A tryptophan on a helix, next to a second tryptophan and among many lysines and arginines, marked the binding site on the target, a group II intron maturase-specific domain-containing protein from Methanobrevibacter. The binder was a 123-residue nanobody, numbered here sequentially rather than by an antibody scheme. All structures and effects on binding were a model's predictions, not measurements.

Target sequence: MVMYADDFVIFDQSEKAINKVFDILEPYLTKRGLVLAEDKTRITHISEGFDFLGFNCRRYNDQVSRVKPSKNSIKRFVEKVKEICKSSNGSNIGVVINKLNPVIRGTANYWRHVVSKDIFSRMDSYLWWKVYKFLLRLHPNKSKTWIKNRYYPFYYDGKHYGNWIATDPKTGKILEKMAWTPIKRYIMIKHDFSPYDKDKEEYFENRRTTFCFYTR

Starting nanobody: QVKLEESGGGSVQAGGSLRLSCAASGHISDDYMMGWFRQVPGKEREGVARILANGMFIWYADSVRDRFTISQDNAKNTVYLQMNSLKLEDTAIYYCTLEIYDDDDFDFDYRVWGQGTQVTVSS

A model of the two together, with the target as the first chain:
């Protein structure tokens, strides 16, 4: 069982075993004044996946369990970026960079512990588009070439990046990339299995993990 | 309605070169990005190179920078990937992609994908 605040996750080999744990757990919680929310409590096979703490956990067709950022977690990040760019219309790029970089760092640091390489690349592409469109709105009478030359240096840190890094020309401050955050995976899953333990891979493939509840 | 047709894959010895091409039909927007992804079986696909606005904005993955060159023929809606100094680890299926972006309608799950072309590098 894995718990965080009032939310928890129970892993077992079958739905029947989960129901037995639930029968034990419910009287215990009741004695402490806690109640399971029926609309937020689910029993689900790991191949269908579940969301917990902003992550999606599931077993894929190659029989490997992976944890990735959830769709709702990605949607929240996208909406935050939209809000920052919209509220910053008419301001210089430095305002946008200063507001975006903490969100980028915070989100990347949260996601870096799971399978996140593809999503970092996709969010970096999205961020590039949003800032580029912001600059087009800021300078409606300037050519795209003028914008490129002003805000997108050809090199960064001695490497050729082909105008991929948005830069405030007044301060030299850059829009950070999620992909620059090193990925250090570990999974908050019950001790009886790990998707990264290859010498235990047959064990996980031969067992069914029935999984899912959380309160609230 | 956008269709992508790839060509130019094949087998080559390490240190050799290949040129991939990808022709897009049906798009006329200035705000699109074309690029190349690759996938080794059993792994997630990864970005290789991207190009926007007729070569004004170009990106390369670190693993291919200085060896691969992406270019675009504006008149033919075609992108090319020149792959030089090929290594064994460049062996993969290479997919052409196209993304169309709008401020109000960005869809992270929307990409047009080609059928893929095999590149095999041998020693």
């Amino acid at each position: 069982m894995v718990m965080y605040a009032d939310d928890f996750v129970i892993f077992d080999q079958s739905e029947k075993a989960i129901n037995k744990v639930f029968d034990i757990l419910e009287p215990y919680l009741t004695k402490r004044g806690l109640v399971l929310a029926e609309d937020k409590t689910r029993i689900t096979h790991i191949s269908e996946g579940f969301d917990f703490l902003g992550f999606n956990c599931r077993r894929y067709n190659d029989q490997v369990s992976r944890v990735k950022p959830s769709k709702n977690s990605i949607k929240r990040f996208v909406e935050k970026v939209k809000e920052i760019c919209k509220s910053s219309n008419g301001s210089n790029i430095g305002v946008v960079i200063n507001k975006l970089n903490p969100v980028i760092r915070g989100t990347a640091n949260y996601w870096r512990h799971v399978v996140s390489k593809d999503i970092f690349s996709r969010m970096d592409s999205y961020l590039w588009w949003k800032v580029y469109k912001f600059l087009l709105r800021l300078h409606p009478n300037k050519s795209k070439t003028w914008i490129k030359n002003r805000y997108y240096p050809f090199y960064y840190d001695g490497k050729h990046y082909g105008n991929w890094i948005a830069t405030d020309p007044k301060t030299g401050k850059i829009l950070e990339k999620m992909a620059w955050t090193p990925i250090k995976r570990y999974i908050m899953i019950k001790h009886d299995f790990s998707p990264y333990d290859k010498d235990k891979e047959e064990y996980f493939e031969n067992r069914r993990t029935t999984f899912c509840f959380y309160t609230r | 309605q956008v269709k992508l047709e790839e060509s130019g894959g094949g087998s080559v010895q390490a240190g050799g070169s290949l040129r991939l091409s990808c022709a897009a039909s049906g798009h006329i927007s200035d705000d699109y990005m074309m690029g190349w992804f690759r996938q080794v079986p059993g792994k997630e696909r990864e970005g290789v190179a991207r190009i926007l606005a007729n070569g004004m904005f170009i990106w390369y993955a670190d693993s291919v920078r200085d060896r691969f060159t992406i270019s675009q023929d504006n008149a033919k809606n075609t992108v090319y990937l020149q792959m030089n100094s090929l290594k064994l680890e460049d062996t993969a299926i290479y997919y052409c992609t196209l993304e169309i972006y709008d401020d109000d309608d960005f869809d992270f799950d929307y990409r047009v994908w080609g059928q893929g072309t095999q590149v095999t590098v041998s020693s």

Each variant was built on and compared with the template, the best design up to that point.

D31E was tried in CDR1, and modelled binding held about steady. Both side chains rested on target W129, but the longer glutamate lacked the salt bridge to target K133, apparently at little cost. The starting design remained the template.

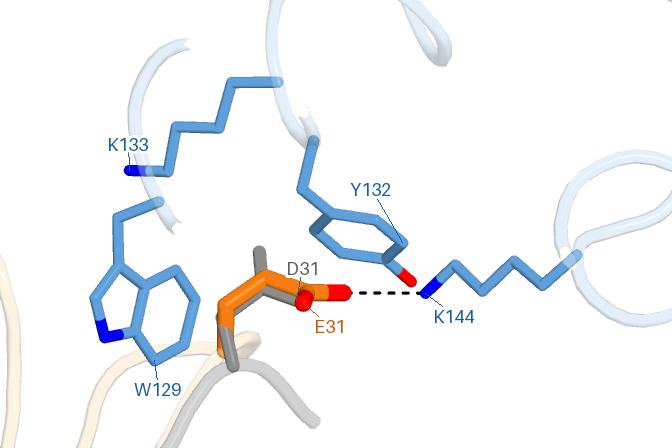
D31E near target W129 and K133, with the old side chain gray, the new one orange and target residues blue. Dashes in these pictures mark polar contacts in a single prediction; a bond that most other predictions lack is treated as absent in the text.

D31L/R111Y was favorable for predicted binding. Leucine gave up the bridge to target K133 and lay against W129 and Y132. In CDR3, R111 had sat close to the like-charged target R122, whereas tyrosine packed against that arginine and hydrogen-bonded to it. Relief of repulsion was a plausible contributor, though neither mutation was tested alone. This variant became the template.

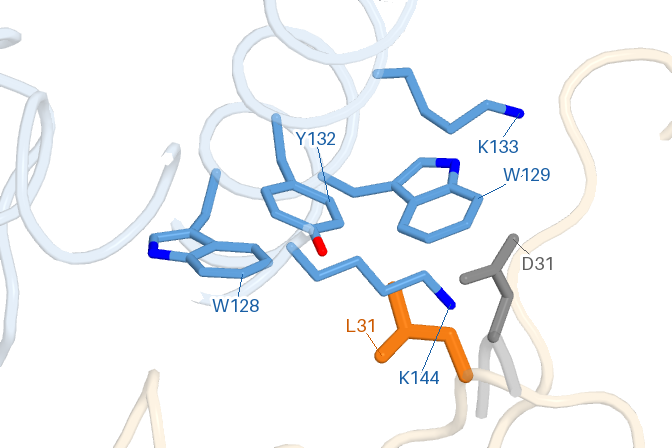
D31L with target W129, Y132 and K133.

As a result of M56L/F57Y in CDR2, computed affinity decreased. Methionine had reached target W128, K148, Y152 and W164, but leucine reached only W128 and K148. Tyrosine kept the phenylalanine's contacts with target S125 and W128 and lost D124. Reduced packing at either position could have been responsible, and the pair was discarded.

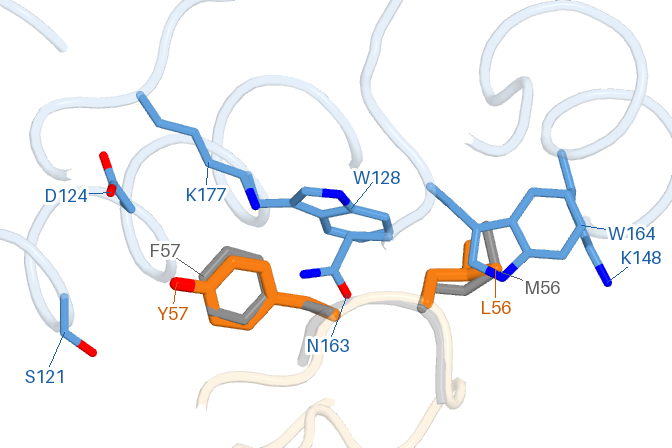
M56L/F57Y with target D124, W128, K148 and W164.

When it came to F106Y in CDR3, predicted binding got better. Phenylalanine had touched target V78, M123 and Y126, while tyrosine kept only V78. Binder D103 gained packing against target W129, but framework E44 lost its salt bridges to target R66 and K68. The contacts did not readily explain the gain. F106Y joined the template.

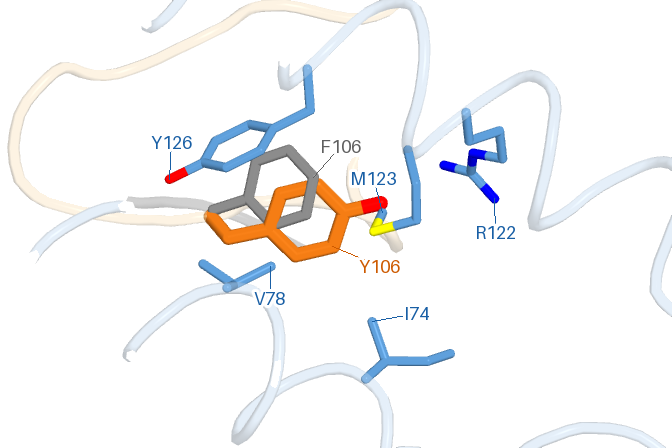
F106Y with target V78, M123 and Y126.

Y101D/Y111G, both in CDR3, greatly weakened modelled binding. Binder Y101 had hydrogen-bonded to target S125 and lain across S125, Y126 and W129. Aspartate kept W129 and formed salt bridges with target K130 and K133, while glycine let go of target R122. The new charge pairs apparently could not make up for two lost rings, and the template stood.

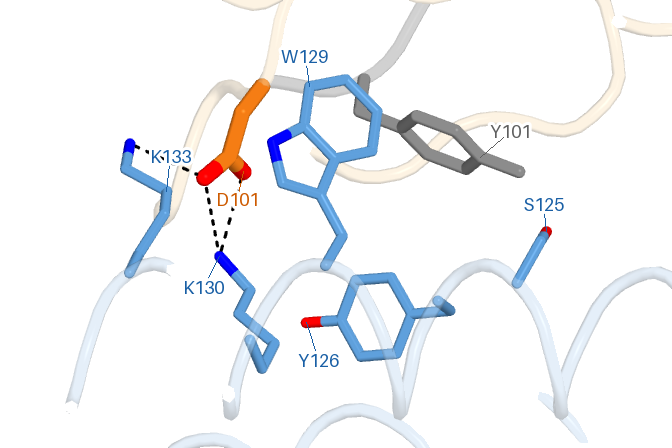
Y101D with target S125, Y126, W129, K130 and K133.

M56Y/D103E was tried, and binding dropped, per the model. Tyrosine held most of the methionine's partners but missed target Y152. In CDR3, glutamate preserved the salt bridge to target K133 but no longer leaned on W129. Either loss might have mattered, and neither mutation was kept.

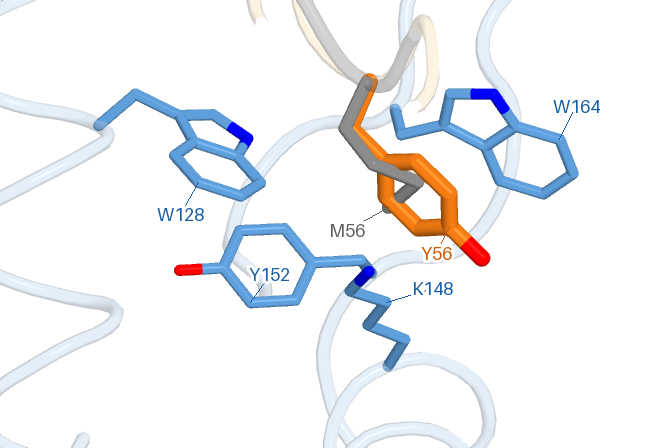
M56Y with target W128, K148, Y152 and W164.

I58S in CDR2 was predicted to be unfavorable for binding. The isoleucine's backbone had hydrogen-bonded to target N163, which serine only grazed. Since that bond came from the main chain, the larger, branched side chain may have helped by holding the backbone in position. Isoleucine stayed.

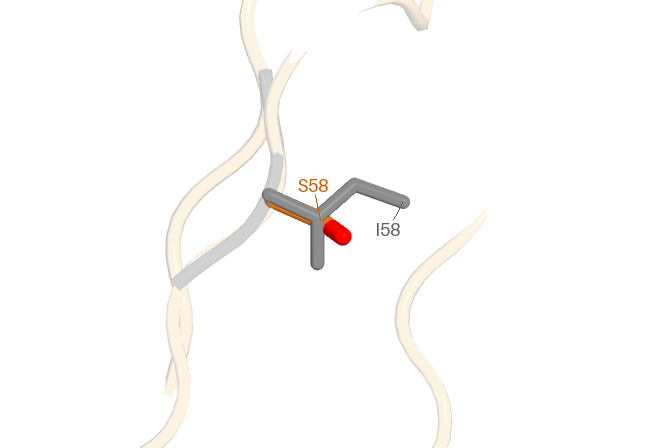
I58S, with the old binder laid onto the new pose and no target residue near enough to draw.

With Y101E/F108M in CDR3, expected affinity decreased. Glutamate stayed on target W129 and paired with K133, but lost S125 and Y126. Methionine retained the phenylalanine's contacts with target R122 and M123 and added I74 and I119. That cast suspicion on the loss of Y101, without isolating it. The template was unchanged.

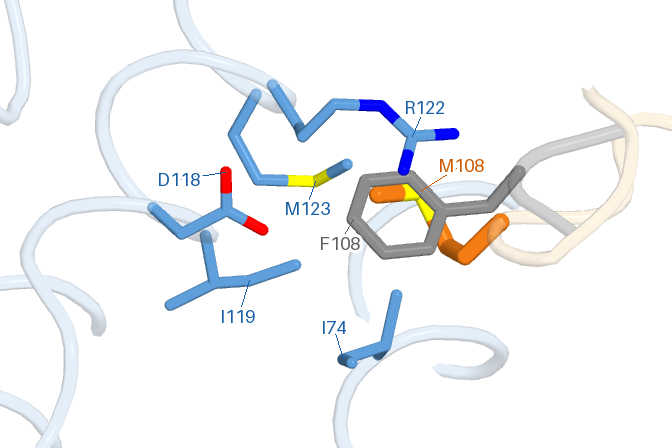
F108M with target I74, I119, R122 and M123.

As for D30K/M56L, modelled binding got worse. Position 30 in CDR1 made no lasting contact as either residue. Leucine touched target K144 and K148 but none of the methionine's aromatic partners, and the nanobody shifted, bringing its F57 against target Y132, K148 and Y152. Those new contacts seemingly did not compensate, and the variant was set aside.

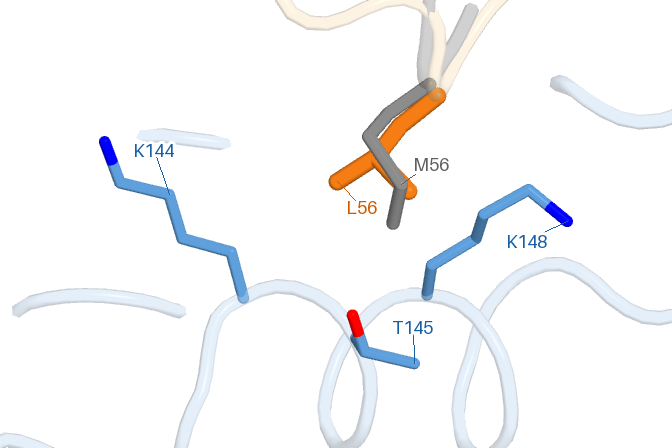
M56L with target K144, T145 and K148, the old binder laid onto the new pose.

D104E in CDR3 had essentially no effect on predicted binding. Aspartate had only brushed target K82 and glutamate found no consistent partner, so little seemed to be at stake there. The template kept D104.

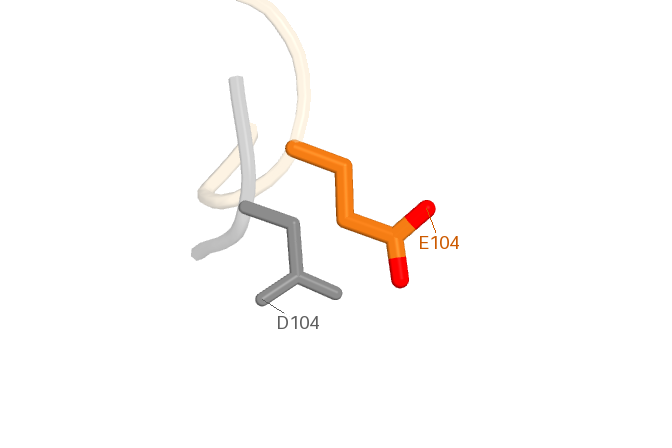
D104E, with no target residue close enough to draw.

D109Y was tried in CDR3, and computed binding fell. Aspartate had hardly reached target R122, whereas tyrosine packed against it, so the contacts did not account for the result. Removing a negative charge beside a basic surface was one possible cost. D109 was retained.

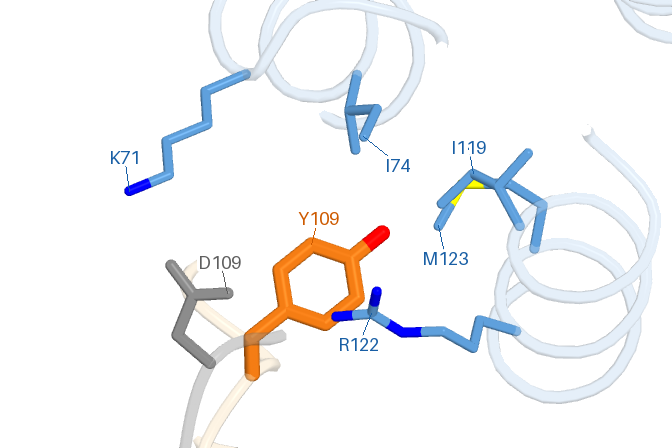
D109Y with target K71, I74 and R122.

M56L/D105E was strongly unfavorable for modelled binding. Leucine held only target K148, losing W128, Y152 and W164, while the CDR3 mutation removed just a glancing contact with target K82. The pose moved, and binder Y101 stopped packing against target S125. Every variant containing M56L had now fared worse, though always with a second mutation. The template stayed as it was.

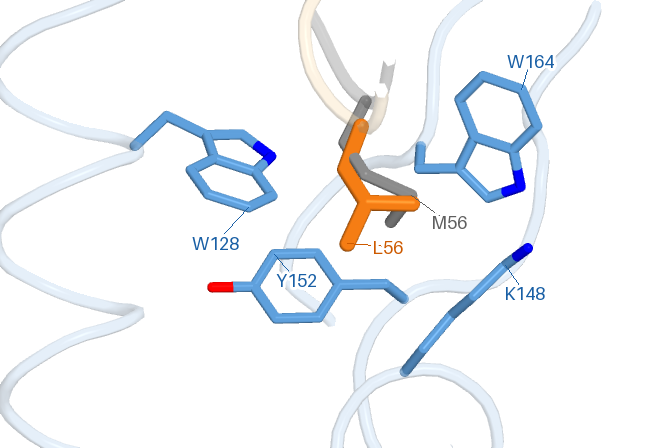
M56L with target W128, K148, Y152 and W164.

As a result of G55Q in CDR2, predicted affinity decreased sharply. Glycine had skimmed target W164, and glutamine made no stable contact. The nanobody shifted, and its neighboring M56 lost target Y152. The loop may have needed glycine's small size or backbone freedom, and G55 was kept.

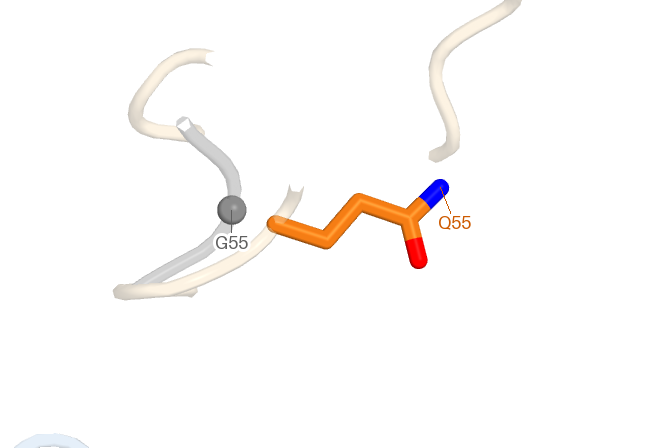
G55Q, with no target residue within drawing range.

When it came to M56N, computed binding got much worse. In place of the methionine's packing against target W128, K148, Y152 and W164, asparagine made only faint contact with K144, T145 and K148, and the pose changed. This single mutation isolated position 56, suggesting that a short polar side chain could not replace a long, flexible, hydrophobic one among those rings. Methionine remained.

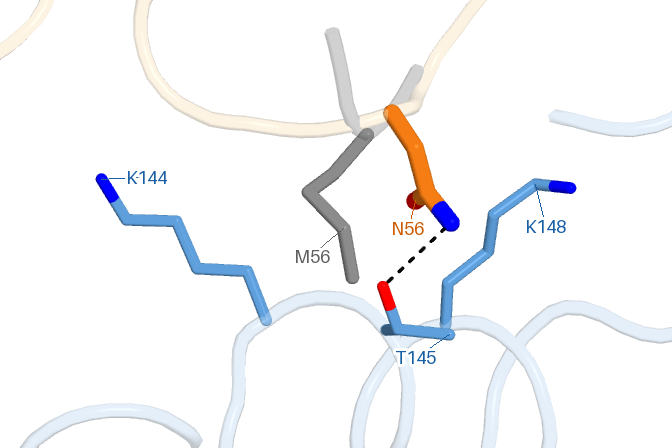
M56N with target K144, T145 and K148, the old binder laid onto the new pose.

L31D/Y111L improved predicted binding. The restored aspartate packed against target W129, hydrogen-bonded to it and recovered the salt bridge to K133. Leucine kept the packing against target R122 without the tyrosine's hydrogen bond. The pose shifted, with binder E44 regaining its bridges to target R66 and K68, binder L52 meeting target W129, and binder M56 leaving target Y152. Neither mutation could be credited alone, and both entered the template.

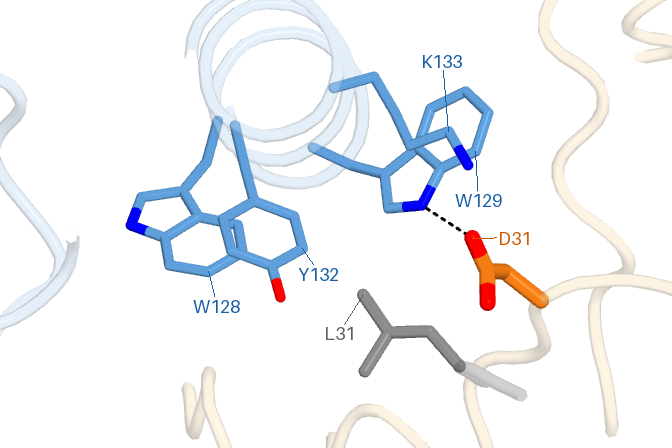
L31D with target W129, Y132 and K133.

That variant was the best overall, with a confidently modelled interface and far better predicted binding than the start. With D31 restored, it differed from the starting nanobody only by F106Y/R111L.

Final nanobody: QVKLEESGGGSVQAGGSLRLSCAASGHISDDYMMGWFRQVPGKEREGVARILANGMFIWYADSVRDRFTISQDNAKNTVYLQMNSLKLEDTAIYYCTLEIYDDDDYDFDYLVWGQGTQVTVSS

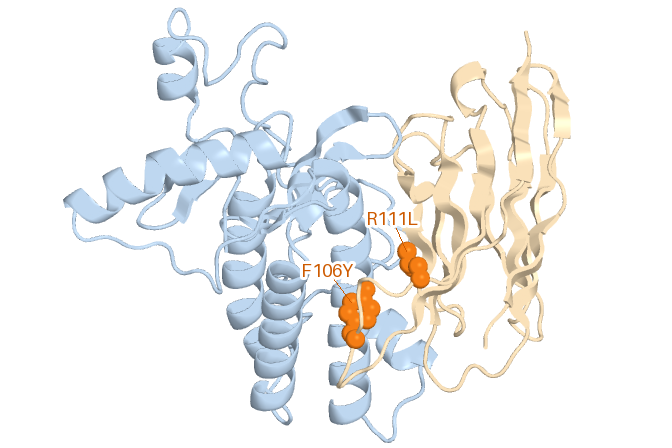
The final complex, with the target pale blue, the binder pale orange and the side chains that differ from the start as orange spheres.

The predictions favored a binder that covered the target's aromatic residues and met its basic ones with acids. In CDR2, that meant glycine at 55, flexible methionine at 56 and phenylalanine at 57 against target W128, and isoleucine at 58. In CDR3, it meant tyrosine at 101 across target Y126 and W129, tyrosine at 106 by target V78, and hydrophobic F108 near target I74 and M123. Position 111 appeared to suit an uncharged side chain large enough to pack against target R122. Binder D31, E44, E99 and D103 supplied the salt bridges.

The predictions disfavored glutamine at 55, serine at 58, tyrosine at 109 and every variant that replaced M56. On the weaker evidence of paired mutations, they also argued against an acid at 101 and arginine or glycine at 111. Even on this basic surface, they favored keeping aromatic packing over trading it for more salt bridges.